# Designing a minibinder against a GGDEF domain

How can a small protein grip a surface that mixes an exposed strand, hydrophobic side chains and charges of both signs? Every polar group it covers gives up contact with water and needs a suitable partner in return. That is the problem posed by this site on a GGDEF domain-containing protein from an Actinomycetes bacterium. All structures and binding outcomes here come from computation, and none has been measured in a laboratory.

Target sequence: MAANETNQNNEPPSAGRVALLSAPALRERLQEEINRAGRHGTPLSCLLVTVGNLEALARDHGEELSEQTLAYVGAALRPQLRGFDRVGRPSESELLILLPGADGPRGEIVARRALERLRTIKVEADGERRPLEISVGLATWRSELSDEDLLRQARVAARPTHSNALPSLAAASPPALGRPGPS

Starting binder, 90 residues: MVELDPEIAEKLKNAPEETRKDVLDGVNDLRGYIEYYSSGKKFIIYGGYYLLDVFSDEEVDEMLEKAKKMSKEEAEEYLNQIEEKLKKAQ

Backbone model:
């Protein structure tokens, strides 16, 4: 029952222990930010960060490693985040970063720097170096997109298929239908 | 005994205040790595992007490889020297 204290054996970076919003809290905060952006006409972007081999790490070395890996990834993003930015965990292998006030070009800058820095993260477990399969996807909110639409677009943008290329990040809102938020 | 590369020391000396905080976080990252190798921890996550504004990825790997060849006491002193230079950067 007290398994939440999983980082006692392998302490993450110092001030980088990021308080991650739960999936429900993240959904609530995302909806608040969408409403705020709509009322004020201000931009909003989000980044989805995935660790593609997290399930394999958990299988091979235990759930504690997978939990601390996501916590570490979130902490590694911290220097790029402002005080109003929020990070949540929409699933077991994903982090979603909310960037209130960031339009597409600004979100793209943050996304590229995030990917660049996250790719340097390394894990060693049981004497074995395990690289992390990290992808970053950017989605920029537009009117009529729901929280679910935005998250879906970020997930599509984060898929590592075919490309670790810049276009997937720049067009991180490649709409599944050519038009995000079909309404 | 183990001395910082002169280029690394100069980078630390000239680092902006905001970069110094990030690099101090990176030193804690490296300290955890030393504990992993010397105390039998099961795993370690390290990286660190914290150091990219000051060190290259290769430089960090070299620091770690040097530390692996040290005794625990020597490795701690090595990291303390880095930390002290960061705290005294002008």
């Amino acid at each position: 029952m007290a398994a939440n204290e999983t980082n006692q054996n392998n302490e993450p970076p110092s001030a980088g222990r990021v308080a991650l919003l739960s999936a429900p809290a993240l959904r609530e905060r995302l909806q608040e930010e969408i409403n705020r952006a709509g009322r004020h006409g201000t931009p909003l972007s989000c980044l989805l960060v995935t660790v593609g081999n997290l399930e394999a790490l958990a299988r091979d070395h235990g759930e504690e490693l997978s939990e601390q890996t996501l916590a570490y990834v979130g902490a590694a993003l911290r220097p790029q985040l402002r005080g109003f930015d929020r990070v949540g965990r929409p699933s077991e292998s994903e982090l979603l970063i909310l960037l209130p006030g960031a339009d597409g070009p600004r979100g793209e800058i943050v996304a590229r720097r995030a990917l660049e820095r996250l790719r340097t993260i390394k894990v060693e477990a049981d004497g074995e170096r395990r690289p992390l399969e990290i992808s970053v996807g950017l989605a920029t909110w537009r009117s009529e997109l729901s929280d679910e639409d935005l998250l879906r677009q970020a997930r599509v943008a984060a898929r590592p298929t075919h490309s670790n290329a810049l276009p997937s990040l720049a067009a991180a809102s490649p709409p599944a239908l050519g038009r995000p938020g079909p309404s | 005994m183990v001395e910082l590369d002169p280029e690394i020391a100069e980078k630390l000396k000239n680092a902006p205040e905001e970069t110094r905080k990030d690099v101090l976080d990176g030193v804690n990252d490296l300290r955890g790595y030393i504990e992993y190798y010397s105390s039998g921890k099961k795993f370690i996550i390290y990286g660190g992007y914290y150091l990219l504004d000051v060190f290259s990825d290769e430089e960090v790997d070299e620091m770690l490889e040097k530390a692996k060849k040290m005794s625990k006491e020597e490795a701690e002193e090595y990291l303390n020297q880095i930390e002290e230079k960061l705290k005294k950067a002008q």

At the outset, the binder's strand pairs with the target's through backbone hydrogen bonds, binder Ile44 to target Glu124 and binder Tyr46 to target Lys122. Binder Phe43 and Ile45 rest against an adjacent target helix.

Each design is compared with the parent sequence, meaning the best so far. Changes are always in the binder, and they carry forward only when a design becomes the new parent.

## 1. F43S/Y50W

What F43S/Y50W does to predicted binding is essentially nothing. On the binder's strand, Ser43 keeps Phe43's contacts with target Leu65 and Ala125 but loses Glu64 and Gln68. In the third helix, Trp50 grazes target Arg117, where tyrosine had no steady partner. The ring at position 43 seems dispensable in this combination.

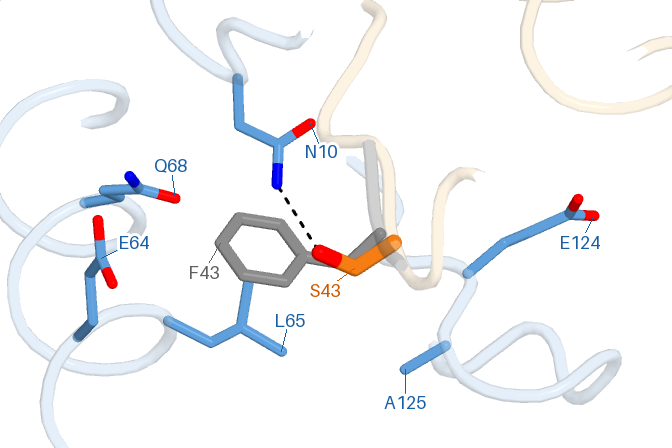
F43S near target Glu64, Leu65, Gln68 and Ala125, with the old side chain gray, the new one orange and target residues blue. Each close-up shows one of several predicted models, with close polar atoms joined by dashes; the description keeps to bonds found in a majority of the models.

## 2. F43Y/I45V

The F43Y/I45V design, set against the parent sequence, is an equivalent binder in the model. Tyr43 gives up target Glu64 and Gln68. Val45, one carbon smaller than isoleucine, loses target Leu65 and Gln68 but still meets Thr69, Tyr72 and Val123. A branched hydrophobic side chain apparently preserves enough of this contact.

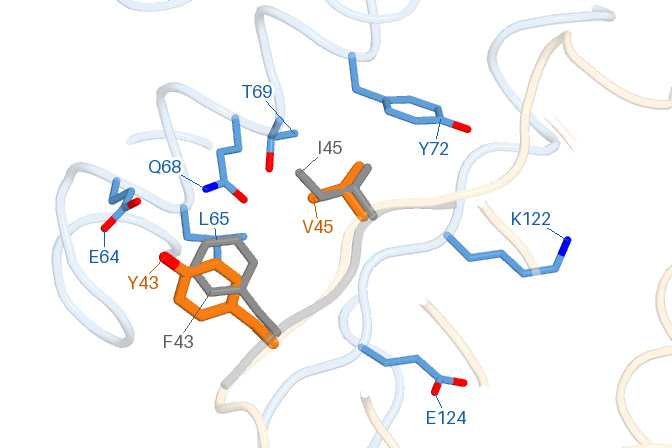
I45V and F43Y with target Leu65, Gln68, Thr69 and Tyr72.

## 3. Y33E/K41R/K42L/L52D

Y33E/K41R/K42L/L52D is expected to weaken binding greatly, and the model cannot place this binder reliably. In the parent, the binder's helical Tyr33 hydrogen-bonds to target Glu124, so glutamate here could substitute repulsion for that bond. Binder loop residue Lys42 makes a backbone bond to target Asp126, binder Leu52 brushes target Arg117 and Thr120, and binder Lys41 has no steady partner. No single change can be blamed.

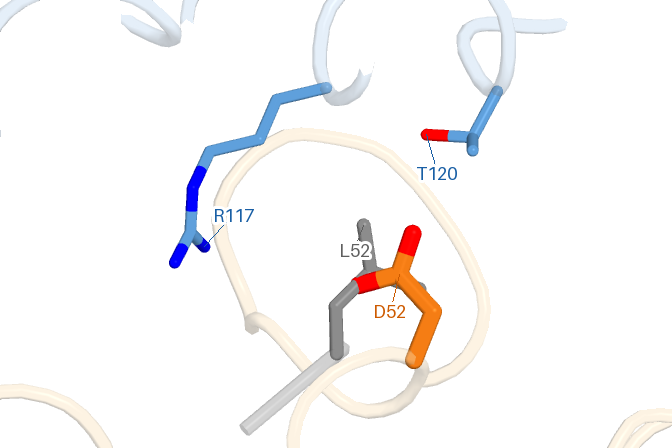
L52D near target Arg117 and Thr120, with the variant superimposed on the parent's pose.

## 4. G47E/G48S

Given G47E/G48S, the model would expect much improved binding. At the end of the binder's strand, Glu47 keeps glycine's backbone bond to target Tyr72, lies against Tyr72 and Ile121, and forms a salt bridge with Arg117. Ser48 turns a faint contact with target Thr120 into a hydrogen bond between backbones. Replacing glycines may also stiffen this segment.

The pose shifts as well. Binder Tyr33 reaches target Arg129, binder Tyr49 meets target Glu116, and binder Asp61 pairs with target Lys122, while some contacts go, including binder Asp29's bond to target Tyr72. The two changes share the credit, and this design becomes the parent sequence.

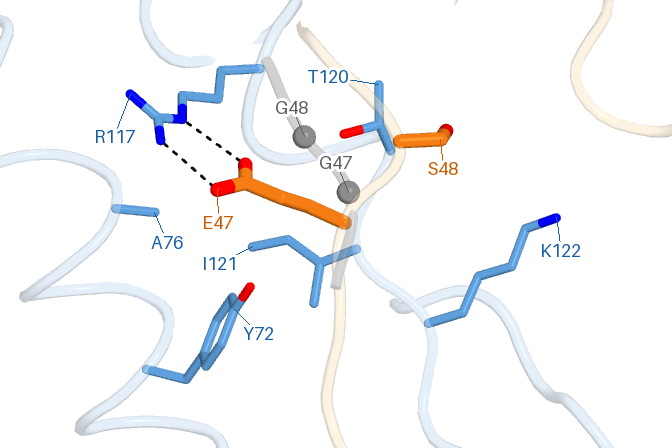
G47E and G48S among target Tyr72, Arg117, Thr120 and Ile121.

## 5. I45A/Y46W

Carrying I45A/Y46W, the design is probably a far weaker binder than the parent sequence. Of Ile45's target partners (Leu65, Gln68, Thr69, Tyr72 and Val123), alanine retains only Tyr72. Trp46 keeps the backbone bond to target Lys122 but loses the packing there and the bond to Arg129. Alanine likely underfills a space that valine could still occupy, although tryptophan may contribute to the loss.

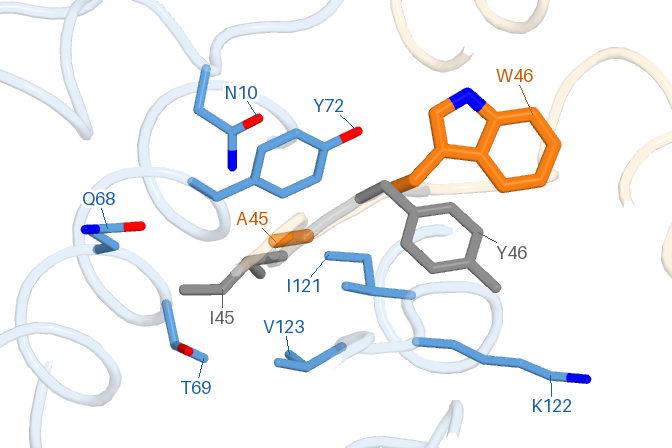
I45A and Y46W with target Thr69, Tyr72, Lys122 and Val123.

## 6. Y49S/D61K

Versus the parent sequence, Y49S/D61K is probably much the weaker binder, and no dependable pose emerges. The parent's Tyr49 covers target Glu116, Arg117 and Thr120, a surface too broad for serine. Its Asp61, in the fourth helix, pairs with target Lys122 beside Arg129, so lysine would bring a positive charge to a positive patch. Either change could be costly.

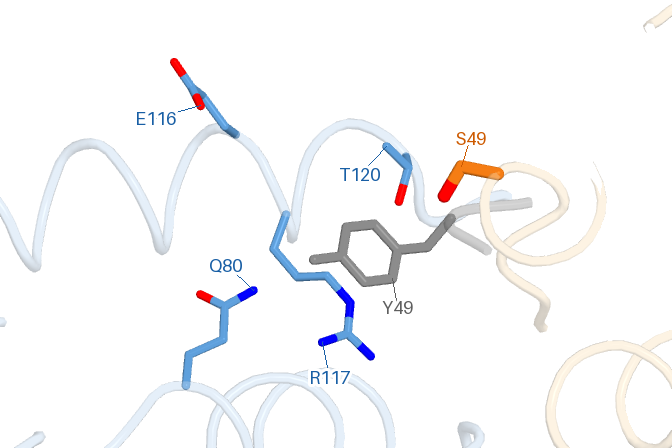
Y49S beside target Glu116, Arg117 and Thr120.

## 7. Y46F/K68R

Y46F/K68R does essentially nothing to predicted binding. Phe46 lacks the hydroxyl and loses the bond to target Arg129, but keeps its backbone bond and packing with Lys122. In the fourth helix, binder Arg68 reproduces lysine's salt bridge to target Glu124 and its like-charge approach to Arg129. Binder Leu64 gains contact with that arginine. The hydroxyl at position 46 appears optional.

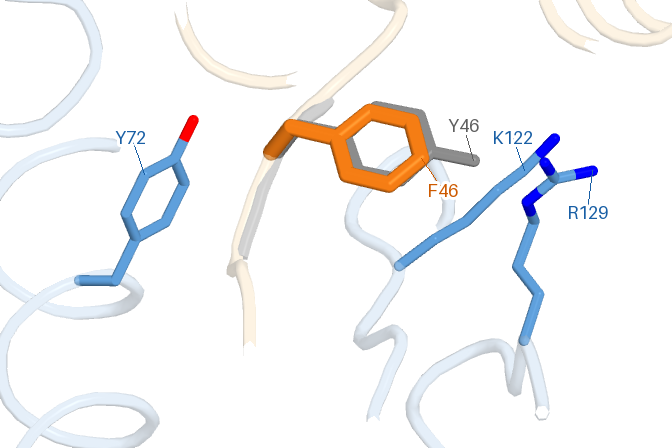
Y46F near target Tyr72, Lys122 and Arg129.

## 8. D29R/Y46I

Set against the parent sequence, D29R/Y46I is an equivalent binder by prediction. Arg29, in the second helix, skims the target's N-terminal loop and Tyr72, where aspartate had no steady contact. Ile46 keeps the backbone bond to target Lys122 and leans on Arg129 instead of hydrogen-bonding to it. Binder Tyr37 takes over Tyr33's bonds to target Glu124 and Arg129, a swap that may help explain the even result.

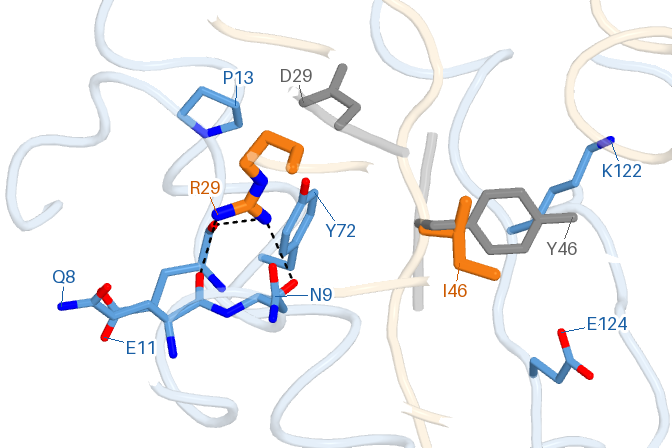
Y46I and D29R with target Glu11, Pro13, Tyr72 and Lys122.

## 9. I8V/E65D

I8V/E65D is expected to improve binding. Position 8, in the binder's first helix, has no steady target contact with either residue. In the fourth helix, binder Glu65 pairs with target Arg129 but sits close to negatively charged Glu124. The shorter aspartate keeps the salt bridge without that close approach, a plausible though unisolated source of the gain. This design is the new parent sequence.

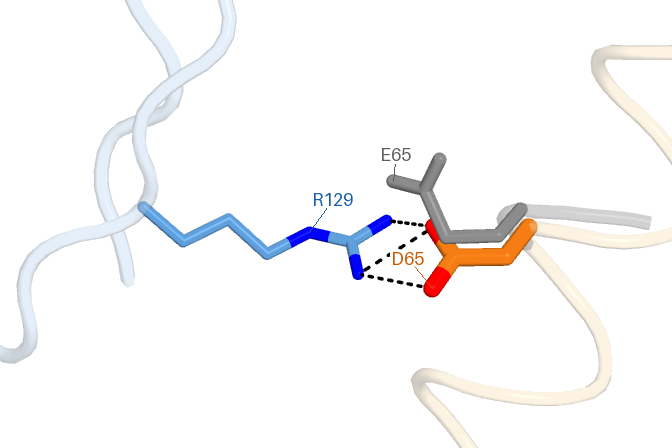
E65D beside target Arg129.

## 10. F43S/I44A

Given F43S/I44A, the model would expect diminished binding. Ser43 again loses target Glu64 and Gln68, while Ala44 preserves the backbone bond to target Glu124. Binder Tyr50 also slips off target Arg117. Since F43S was tolerated in design 1, suspicion falls on the pairing with alanine, which favors strands less than isoleucine does. The parent has also changed since then.

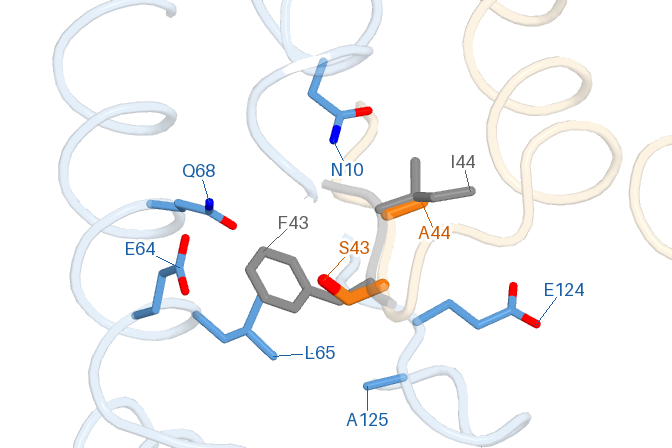
F43S and I44A with target Glu64, Leu65, Gln68 and Glu124.

## 11. D29W/I45S/D65E/K68I

With D29W/I45S/D65E/K68I, the binder is probably far weaker than its parent, and its placement is uncertain. Serine puts a small polar group into Ile45's largely hydrophobic seat. Isoleucine removes binder Lys68's ability to pair with target Glu124, and glutamate undoes the shortening at binder position 65. Tryptophan adds bulk where binder Asp29 touches target Pro13. These possible costs cannot be separated.

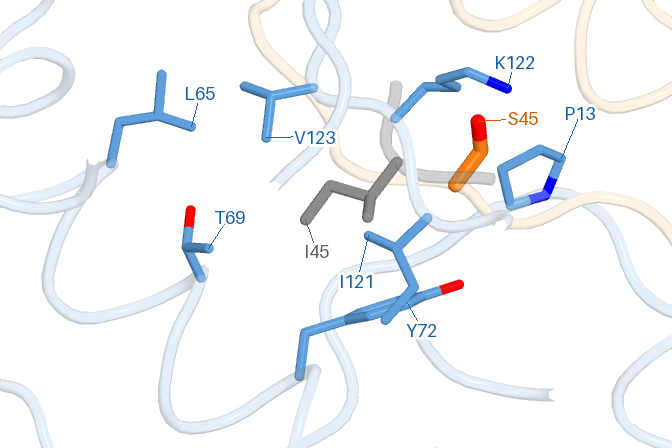
I45S among target Leu65, Thr69, Tyr72 and Val123.

## 12. G32A/K42E

Versus the parent sequence, G32A/K42E is probably an equally good binder. Ala32, in the second helix, adds a contact with target Pro13. Loop position 42 only brushes target Glu124, Ala125 and Asp126 as either lysine or glutamate, which may be why reversing its charge is tolerated.

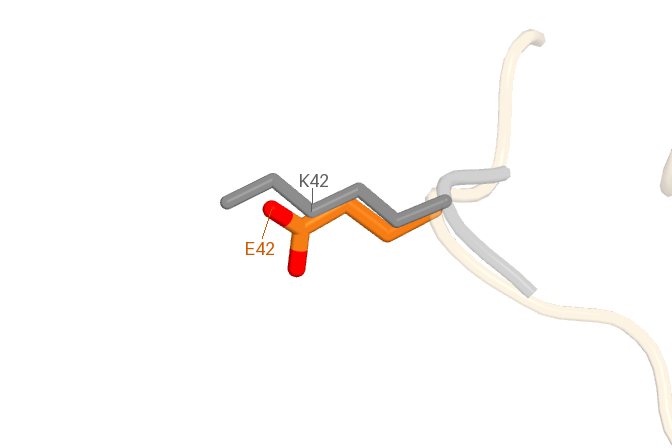
K42E, with no target residue near enough to be drawn.

## 13. Y46H/E47Q

What Y46H/E47Q does to predicted binding is reduce it. His46 keeps only the backbone bond to target Lys122. Gln47 is about the size of glutamate but neutral, and it loses the salt bridge to target Arg117 and the packing against Tyr72. Binder Ser48 and Tyr49 also lose their backbone bonds to target Thr120. The charge may help anchor this turn, though histidine's share is unknown.

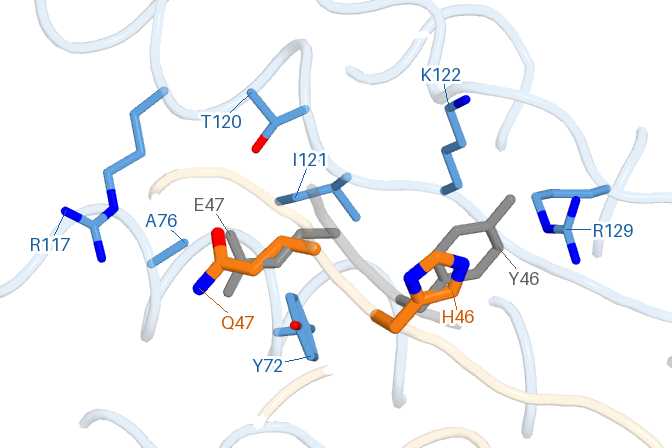
E47Q and Y46H with target Tyr72, Arg117, Thr120 and Lys122.

## 14. K13R/D25G/G32N/D53K

The K13R/D25G/G32N/D53K design, set against the parent sequence, is a stronger binder in the model. Binder positions 13, 25 and 53, all helical, have no steady target contact before or after. Asn32 just reaches target Asn7 and Pro13, while binder Tyr49 stops packing against target Thr120. The contacts do not explain the gain. All four changes enter the new parent sequence.

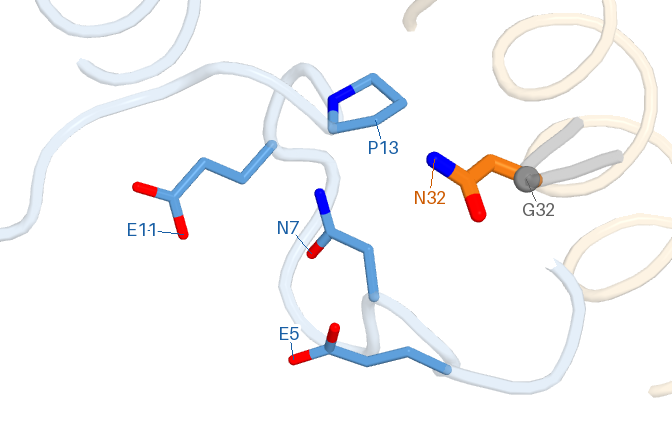
G32N near target Glu5, Asn7, Glu11 and Pro13.

## 15. N32D/K42I/F43L/Y46H

N32D/K42I/F43L/Y46H is expected to weaken binding sharply. Leu43 retains only target Ala125, His46 loses the bond to target Arg129, and Ile42 remains peripheral. Asp32 loses its light touch on the target's N-terminal loop, and binder Asp29, Tyr36 and Ile45 also lose contacts there. Target Glu5 and Glu11 might repel the new acid, but several losses may be adding up.

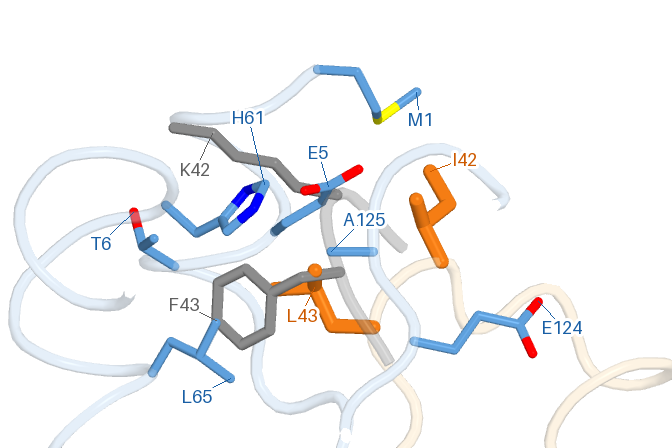
F43L and K42I with target His61, Leu65, Glu124 and Ala125.

## 16. E47W/Y50W

Given E47W/Y50W, the model would expect diminished binding. Trp47 spreads over target Pro12, Tyr72, Ala76, Arg117 and Ile121 and adds hydrogen bonds to Thr120 and the Arg117 backbone, but it cannot form the salt bridge. Trp50 grazes target Ser14 and Arg117 just as tyrosine does. Together with design 13, this suggests that charge matters more than contact area at position 47.

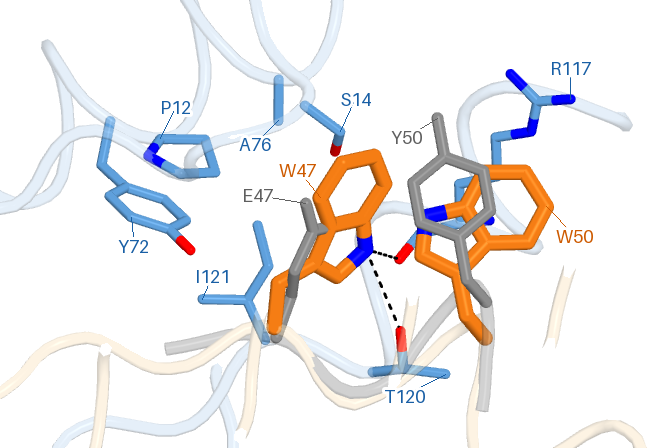
E47W and Y50W with target Pro12, Tyr72, Arg117 and Thr120.

## 17. R31K/K42M/F43L/D57I

Carrying R31K/K42M/F43L/D57I, the binder is probably weaker than its parent. Lys31 and Met42, like their predecessors, make little or no target contact. Leu43 trades target Glu64 and Gln68 for His61. In the fourth helix, Ile57 forfeits aspartate's salt bridge to target Lys122. That is a plausible cost, alongside the loss of binder hydrogen bonds to target Asn9, Asn10 and Arg129.

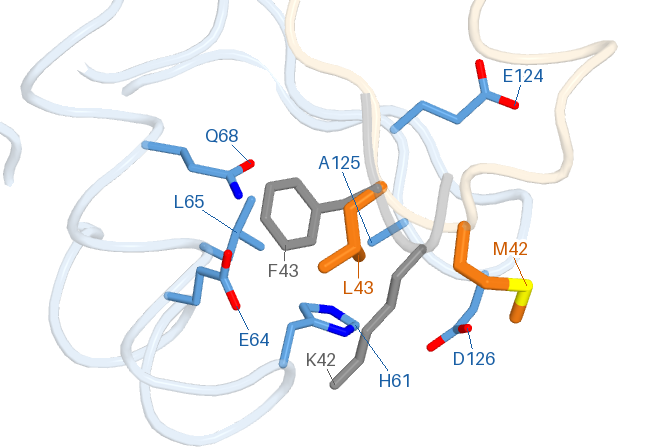
F43L and K42M with target His61, Glu64, Leu65 and Ala125.

## 18. N32D/Y49E

Versus the parent sequence, N32D/Y49E is probably the weaker binder by a wide margin. Asp32 again loses touch with the target's N-terminal loop. Glu49 contacts target Arg117 and Thr120 but gives up Glu116 and the backbone bond to Thr120. Losing the broad ring may hurt, as proposed for design 6, and target Glu116 could repel glutamate. However, N32D also appears in design 15, so the cause remains open.

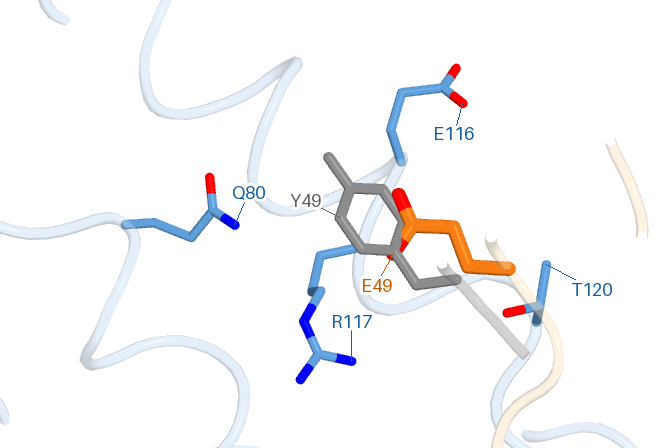
Y49E beside target Glu116, Arg117 and Thr120.

## What this target wants

The best design overall is design 14, which carries I8V/K13R/D25G/G32N/G47E/G48S/D53K/E65D. It is predicted to bind far better than the starting binder, and its interface is modelled with confidence.

Final sequence: MVELDPEVAEKLRNAPEETRKDVLGGVNDLRNYIEYYSSGKKFIIYESYYLLKVFSDEEVDEMLDKAKKMSKEEAEEYLNQIEEKLKKAQ

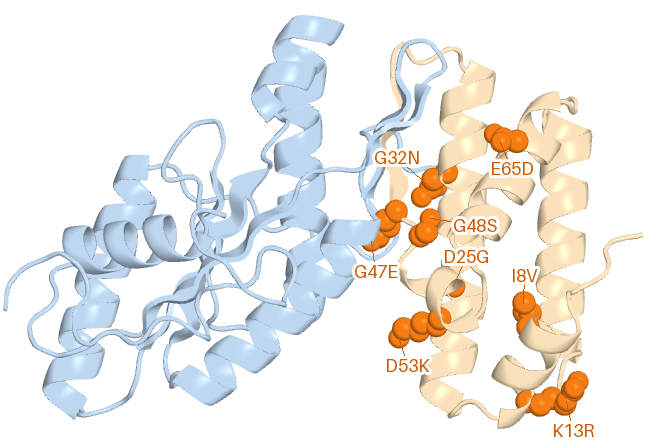
The whole final complex, with the target pale blue, the binder pale orange and side chains that differ from the start as orange spheres.

The predictions favor a binder strand that pairs with target Lys122 and Glu124 and presents a branched hydrophobic residue, isoleucine or valine, at position 45. Binder position 46 accepts tyrosine, phenylalanine or isoleucine. Phenylalanine is the safest choice at 43, where replacements give mixed results. Beyond these, the favored binder run is Glu47, Ser48 and Tyr49, which supplies a negative charge for target Arg117, backbone bonds to Thr120 and a ring against Glu116.

Around that strand, the models favor binder aspartates at 57, 61 and 65 facing target Lys122 and Arg129, with lysine or arginine at 68 and tyrosine at 33 serving target Glu124. Binder Tyr36 lies along the target's N-terminal loop, although no design tests it.

The predictions argue against alanine or serine at binder position 45, histidine or tryptophan at 46, aspartate at 32, and the loss of Glu47's charge, Tyr49's ring or the salt bridges to target Lys122. Each warning comes from designs with several changes, so the evidence against any single one is indirect.